# Fitting a nanobody to an oxidoreductase's helix and strand

An arginine juts from a helix on the target, just before the chain turns through a proline into a short strand. That target is an oxidoreductase FAD/NAD(P)-binding domain-containing protein from Aphanomyces, and the binder modelled against it was a nanobody. Nothing here was measured: the structures were predicted, and every binding outcome was inferred from them.

Target sequence: MLGPQGSFGYSGVGTISLSPSVAARPVKDIAMVAAGSGITPMLTLINAVMRGSVFDTTKLTLIYCNRSPAHVIAKSTLAPLHNMFPGRFRWLNVLSTDGGGGGEKKEADDEDVKPFVVGSRLTRAMLEANLPPPSDQVCVVFCGPPSFDEFVGVELRALGYPWVHQF

Starting nanobody: EVQLVESGGGLVQAGGSLRLSCAASGRTSSINAMGWFRQAPGKERTFVARISLSDGSTYYADSVKGRFTISRDNAKNTVYLQMNSLKPEDTAIYYCAAEVYYGKTSFYAYWGQGTQVTVSS

Backbone model:
């Protein structure tokens, strides 16, 4: 799984490499699909893109899945980027906890976490509607628990993304 | 070392049909899926259709669903794209591509040289 030809690297200004034996390739968009602690490799990538060269115009989309607003971590990093750079960084929260029914009343509030979807798991329709369209200038990365990774990997390949990496 | 060769492109009137073929040769046992992408002038190469070589499942871009059909002949390592009800918006260079795994990465590592499809109104 972690052979030299399967690694992922960001070398700046929209350039991604898979391994020493595969030529680095430019992208215009990097999409990130994360659940829970799977955000950790995404934070590294976000920092490399957003705090790298001033000539780096790569756009980032993060779909971040958690059970409830209380489970969302890294708000102090993500919220400023989302608010200050809306043309370059989109942050979309998918939360399992239903905010309106007879169950638990916890839901994301507008100060720390603005929900995109509440009361649902991630679906193919959400990926299709909210990720950059599949093209040879788009790379999609994902990370989460095993069942999340299995689902997301299958759906992204089915949607035709020509470059998909699981952290 | 996989080589992909597309054929079947050409000029067709709107509403017409074409069938594209893609022959794969070389070290083809590593291929997980085959796909078609298309590129209009000045645009990125965008997804059209995919077929899994493991279970035969197929997937299509919304813009071609119901009009295009991808199929395969595993005995000949050949994949087809039947394109019906063609529209001028379908005009593009069509590329065959082969998906492989590198560890936890899936990547279309092999591409043909493309075949032109032109749909006149």
């Amino acid at each position: 799984m972690l052979g030299p030809q399967g690694s992922f690297g960001y070398s700046g200004v929209g350039t991604i490499s898979l391994s020493p034996s595969v030529a680095a390739r430019p992208v215009k968009d990097i999409a990130m699909v994360a659940a829970g602690s799977g955000i950790t490799p995404m934070l590294t990538l976000i920092n490399a893109v957003m705090r790298g060269s001033v000539f780096d115009t790569t756009k980032l989309t993060l779909i971040y899945c958690n059970r409830s607003p209380a489970h969302v971590i890294a708000k102090s990093t993500l919220a400023p980027l989302h608010n200050m750079f809306p043309g370059r960084f989109r942050w979309l929260n998918v939360l399992s906890t239903d905010g309106g029914g007879g169950g638990e009343k916890k839901e994301a509030d507008d100060e720390d976490v603005k929900p995109f979807v509440v009361g649902s798991r991630l679906t193919r329709a959400m990926l299709e509607a909210n990720l950059p369209p599949p093209s040879d200038q788009v790379c999609v990365v994902f990370c989460g628990p095993p069942s999340f990774d299995e689902f997301v990997g299958v759906e992204l390949r089915a949607l035709g993304y020509p470059w998909v990496h699981q952290f | 070392e996989v080589q992909l060769v597309e054929s079947g492109g050409g000029l067709v009137q709107a509403g017409g049909s074409l069938r594209l073929s893609c022959a794969a040769s070389g070290r083809t046992s590593s291929i997980n899926a085959m796909g078609w992408f298309r590129q209009a002038p000045g645009k990125e190469r965008t997804f059209v259709a995919r077929i899994s070589l493991s279970d035969g499942s197929t997937y299509y871009a919304d813009s071609v669903k119901g009009r295009f059909t991808i199929s395969r002949d595993n005995a000949k390592n050949t994949v087809y794209l039947q394109m019906n009800s063609l529209k001028p918006e379908d005009t593009a260079i069509y590329y065959c591509a082969a998906e492989v795994y590198y560890g936890k990465t899936s990547f279309y590592a092999y591409w043909g040289q493309g075949t032109q499809v032109t749909v006149s109104s």

Numbering is sequential along each chain, without an antibody scheme. The arginine, target R157, touched nanobody R50 in CDR2 and Y101 and S106 in CDR3. The CDR3 backbone at K104, S106 and Y108 hydrogen-bonded to the target backbone at Q166, V164 and P162, while framework residues E44 and R45 formed salt bridges with target K28 and D136. Each trial mutated the best nanobody so far, called the parent.

## CDR3 along the target strand

Trial 1 combined F107->Y with Y108->W, and predicted affinity was far lower. Position 107 stayed against target W163 but exchanged L18 for V22, while tryptophan kept the backbone bond and packing at target P162. Such modest contact changes did not explain the drop.

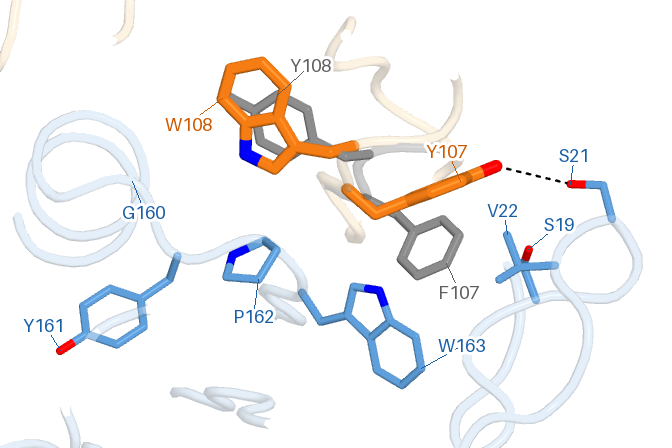
F107->Y and Y108->W are shown near target V22, P162 and W163, with old side chains gray, new ones orange and target residues blue. The close-ups each come from a single predicted structure, whose polar contacts are dashed; the description keeps to bonds found in a majority of the models.

In trial 2, Y59->E and Y108->R made the nanobody much less likely to bind, by the model. Y59 had rested against target R124 and A158, and Y108 against P162, but the variant could not be placed reliably. Flexible charged chains may have been poor substitutes for the flat rings.

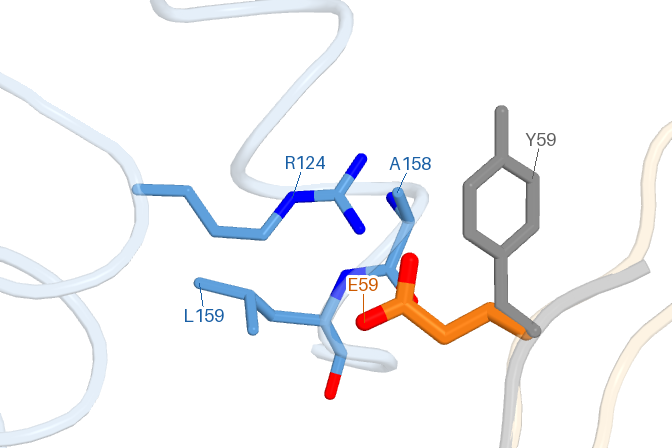
Y59->E is overlaid on the parent's pose beside target R124, A158 and L159.

Trial 3, Y102->E with K104->R, was predicted to strengthen binding. Position 102 traded packing against target V22 for hydrogen bonds to S19 and S21, whose hydroxyls suit a carboxylate. Arginine kept the backbone bond to target Q166 and also reached F167, touching it and bonding to its backbone. Nanobody Y59 gained a hydrogen bond to target E128 and contact with L159. Either mutation could have been responsible, and both passed into the new parent.

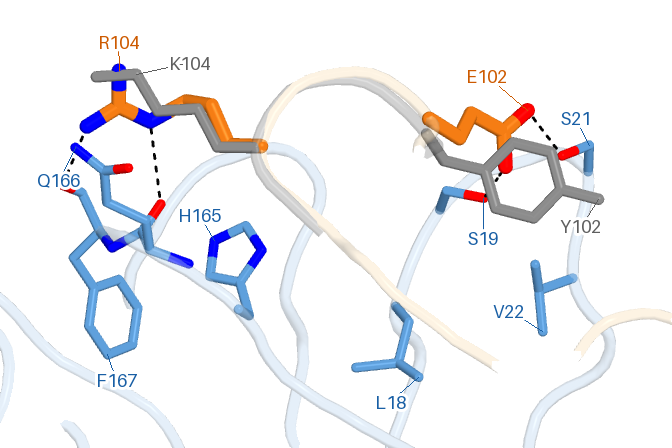
Y102->E and K104->R appear with target S19, S21, Q166 and F167.

Y101->Q and Y108->D, in trial 4, were expected to reduce affinity sharply. Y101 had lain against target R157 and hydrogen-bonded to it, while Y108 had covered P162. The nanobody adopted a different pose in which neither replacement held a lasting contact, perhaps for want of aromatic surface.

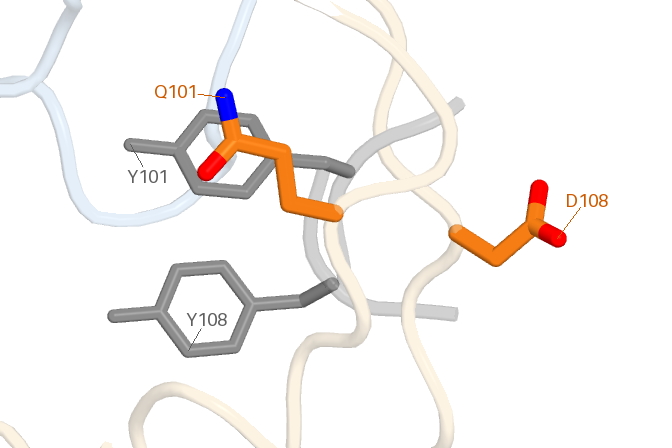
Y101->Q and Y108->D are shown with the parent superimposed on the variant's pose.

## Around the target helices and proline

Trial 5 paired Y59->G with Y108->H and was predicted to be very harmful. No dependable pose emerged. Glycine removed the side chain that had linked target E128 with A158 and L159, a plausible cost, though inseparable from that of histidine at 108.

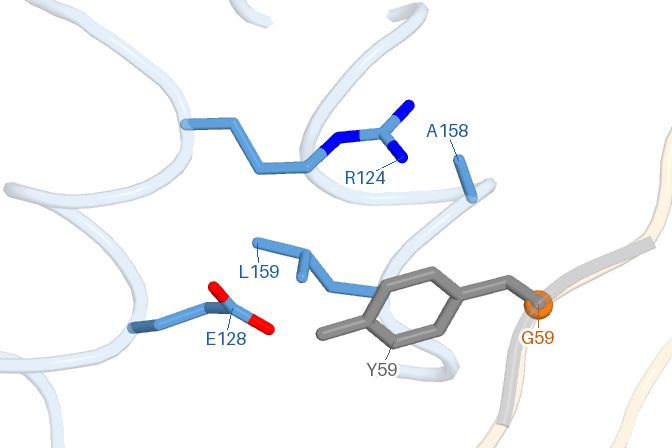
Y59->G is placed on the parent's pose near target E128, A158 and L159.

With Y59->L and Y101->T in trial 6, predicted affinity was lower. Leucine, unable to hydrogen-bond to target E128, lay against R157 instead, and threonine lost hold of that arginine. Nanobody E99 gained a salt bridge to R157, but framework E44 let go of target S135 and Q137, so the disturbance spread across the interface.

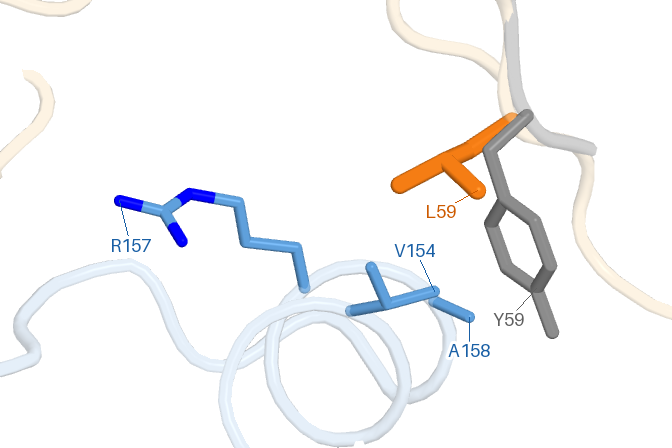
Y59->L appears near target V154, R157 and A158, with the parent laid over the variant's pose.

Trial 7 introduced Y59->E and E99->Q, which were predicted to weaken binding greatly. E59 still touched target A158 but lost L159 and the bond to E128, whose negative charge may have repelled it. Nanobody E99 had only grazed target R157, and neutral glutamine made no stable contact.

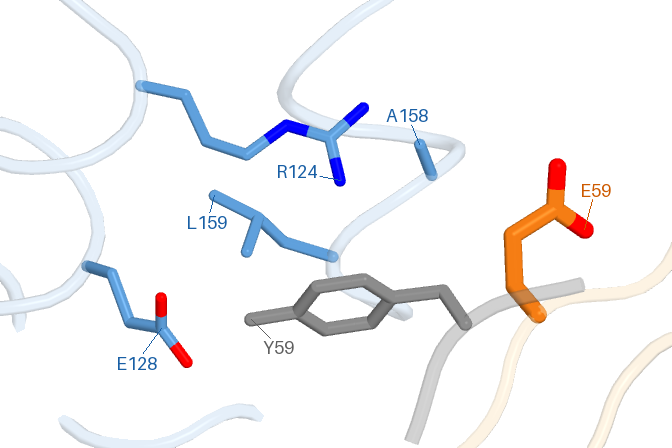
Y59->E is shown among target R124, E128, A158 and L159.

After S106->D and Y108->H in trial 8, the model judged binding far less likely. The original residues had paired with the target backbone at V164 and P162, and the variant had no trustworthy placement. Backbone bonds still depend on side chains fitting, which may have been the trouble here.

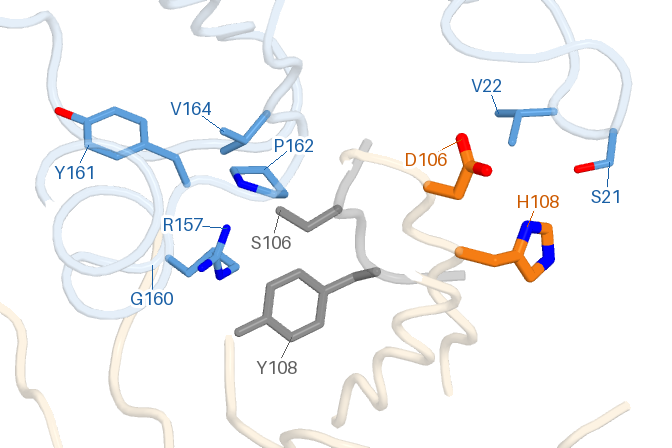
S106->D and Y108->H are overlaid on the parent's pose by target R157, P162 and V164.

Trial 9, Y59->S with E99->V, gave much lower predicted affinity. Serine hydrogen-bonded to the backbone of target A158 but no longer reached E128 or L159, and valine lost the faint contact with R157. Tyrosine's reach, the charge at 99, or both may have mattered.

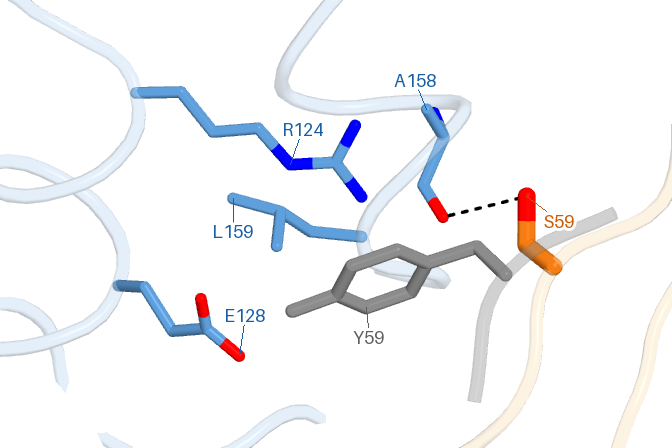
Y59->S is drawn with target E128, A158 and L159.

In trial 10, R50->Y and Y101->I were expected to reduce affinity. Y50 remained against target R157 and A158 but lacked arginine's hydrogen bond to the R157 backbone. Isoleucine likewise touched R157 without bonding to it. Losing polar contacts at both positions may have been the cost.

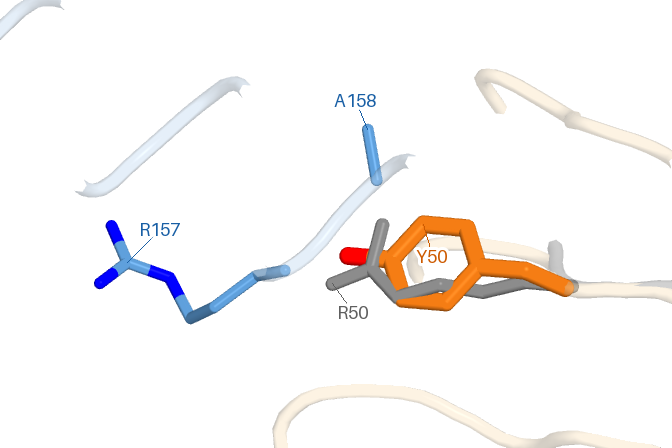
R50->Y sits beside target R157 and A158.

Trial 11 brought S106->K and Y108->A, a pair predicted to weaken binding severely. The model could not settle on a pose. Lysine might have crowded serine's place by target R157 and V164, while alanine offered little to lay against P162.

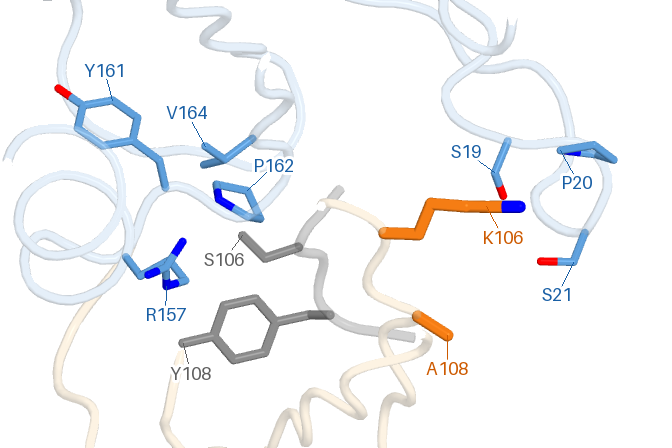
S106->K and Y108->A are set on the parent's pose near target R157, P162 and V164.

## Between the target's serine loop and strand

N32->K and T105->S, in trial 12, were expected to enhance affinity. In CDR1, position 32 gave up a marginal contact with target R157. Serine, lacking threonine's methyl group, stopped packing against target L18 but kept the hydrogen bonds to its backbone and to H165, and nanobody F107 gained contact with target S19. The contacts offered no clear cause. Both mutations were carried forward.

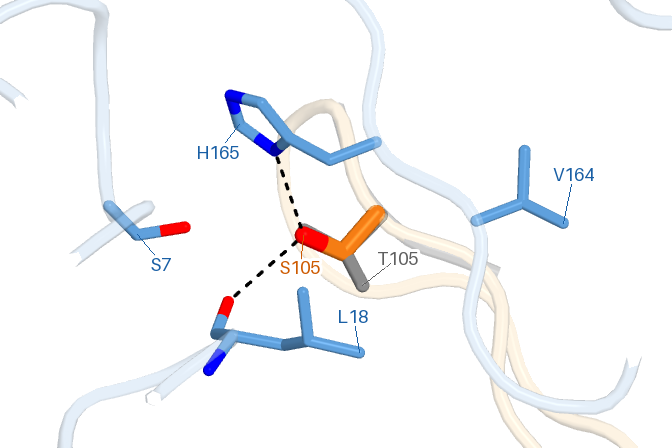
T105->S is shown with target S7, L18, V164 and H165.

Trial 13 combined Y101->P and E102->K, and predicted affinity fell steeply. Proline lost target R157, while lysine bonded to S21 but not S19. Nanobody S105 also lost its bond to target L18, and F107 its contact with S19, suggesting that proline's rigidity or the charge reversal had shifted CDR3.

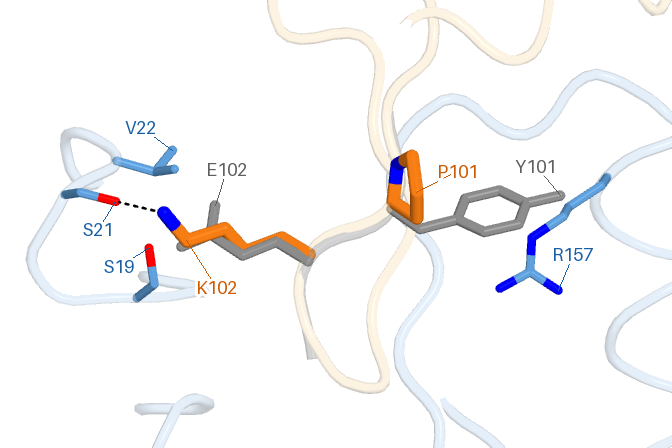
Y101->P and E102->K appear near target S19, S21 and R157.

For trial 14, Y59->M and Y108->K were predicted to be highly harmful. The pose changed, with methionine touching target V13 instead of the helices and lysine finding no consistent partner. Once again, replacing both tyrosines went with loss of the original arrangement.

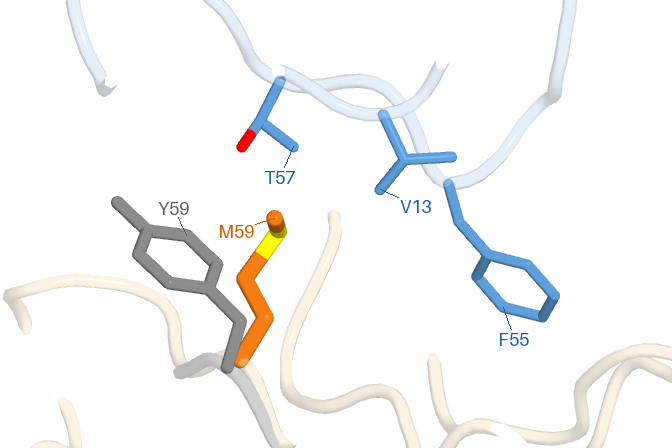
Y59->M is drawn near target V13, F55 and T57, with the parent superimposed on the variant's pose.

## The arginine and its neighbours

Trial 15, Y101->H with Y108->W, left the nanobody less likely to bind, by the model. Histidine lay against target R157 without tyrosine's hydrogen bond, and tryptophan preserved the contacts with P162. The bulkier ring at 108 may have fitted less well, though the contacts did not show it.

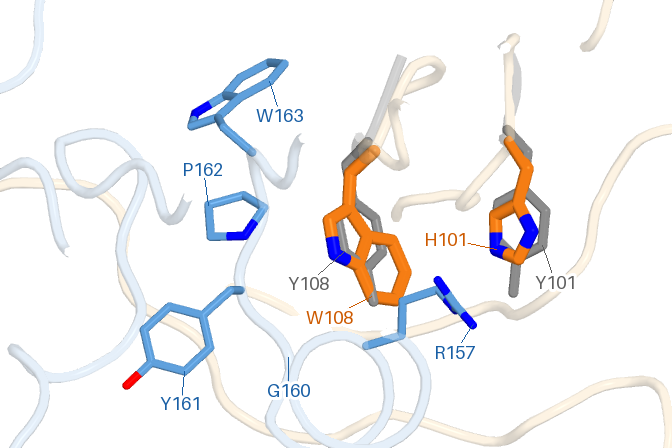
Y101->H and Y108->W are shown beside target R157, P162 and W163.

In trial 16, Y101->F and R104->L were predicted to be harmless, with no real gain, so the parent stayed. Phenylalanine kept the packing against target R157 but not the hydrogen bond. Leucine lost target F167 yet retained the packing and backbone bond at Q166. Those side-chain hydrogen bonds therefore looked dispensable.

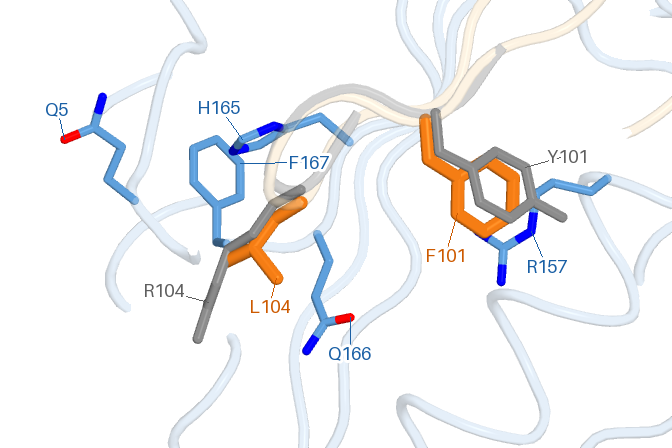
Y101->F and R104->L appear with target R157, Q166 and F167.

E102->D and S106->Y lowered predicted affinity in trial 17. Aspartate, a carbon shorter than glutamate, lost the bonds to target S19 and S21 and merely brushed that loop. Y106 kept serine's contacts with target V164 and R157, but nanobody Y101 came away from R157, possibly displaced by the new ring.

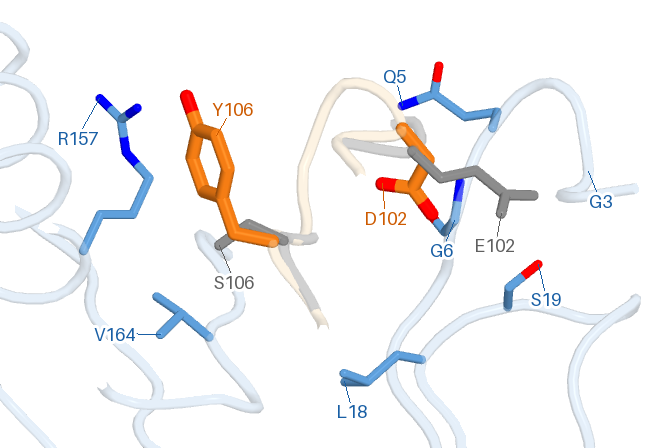
E102->D and S106->Y are drawn with target L18, S19, R157 and V164.

Trial 18 paired R50->N with Y101->I, and predicted affinity was higher. Asparagine hydrogen-bonded to the backbone of target A158 as well as R157, and removed a positive charge from beside that arginine. Isoleucine kept only the packing against R157. Since Y101->I had also appeared in trial 10, asparagine was the likelier source of the gain, although the parents differed. Both mutations were kept.

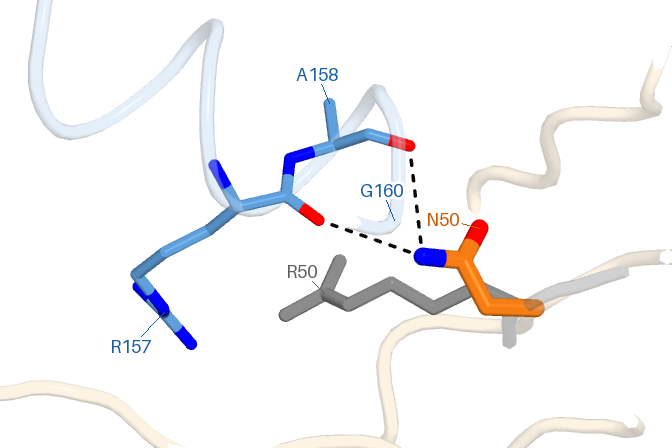
R50->N is shown beside target R157, A158 and G160.

## What this target wants from a binder

The best design came from trial 18 and carried N32->K, R50->N, Y101->I, Y102->E, K104->R and T105->S. Its pose was predicted with confidence, and its predicted affinity was far higher than the starting nanobody's.

Final nanobody: EVQLVESGGGLVQAGGSLRLSCAASGRTSSIKAMGWFRQAPGKERTFVANISLSDGSTYYADSVKGRFTISRDNAKNTVYLQMNSLKPEDTAIYYCAAEVIEGRSSFYAYWGQGTQVTVSS

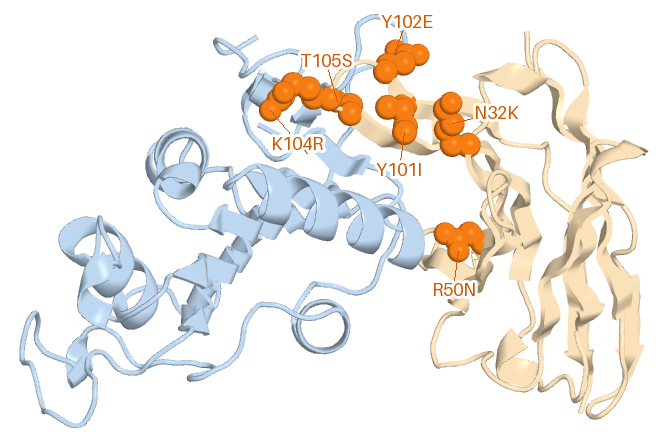
The whole final complex shows the target in pale blue and the nanobody in pale orange, with side chains that differ from the start as orange spheres.

The predictions favored a CDR3 whose backbone at 104, 106 and 108 paired with target Q166, V164 and P162. Along it, they favored serines at 105 and 106, phenylalanine at 107 and a glutamate at 102 long enough to reach target S19 and S21. Position 104 appeared to accept arginine or leucine. Around target R157, the preferred combination was a neutral hydrogen-bond donor at 50, an acid at 99 and a hydrophobic side chain at 101. Framework F37, E44, R45 and F47 supplied further packing and salt bridges but were never varied.

The model also favored keeping the nanobody's Y59 across the target helices and its Y108 against target P162. Every variant replacing either had lower predicted affinity, though always alongside another mutation. With the same caveat, the predictions argued against charged or bulky residues at 106, proline at 101, a shortened or oppositely charged side chain at 102, and removing the acid at 99.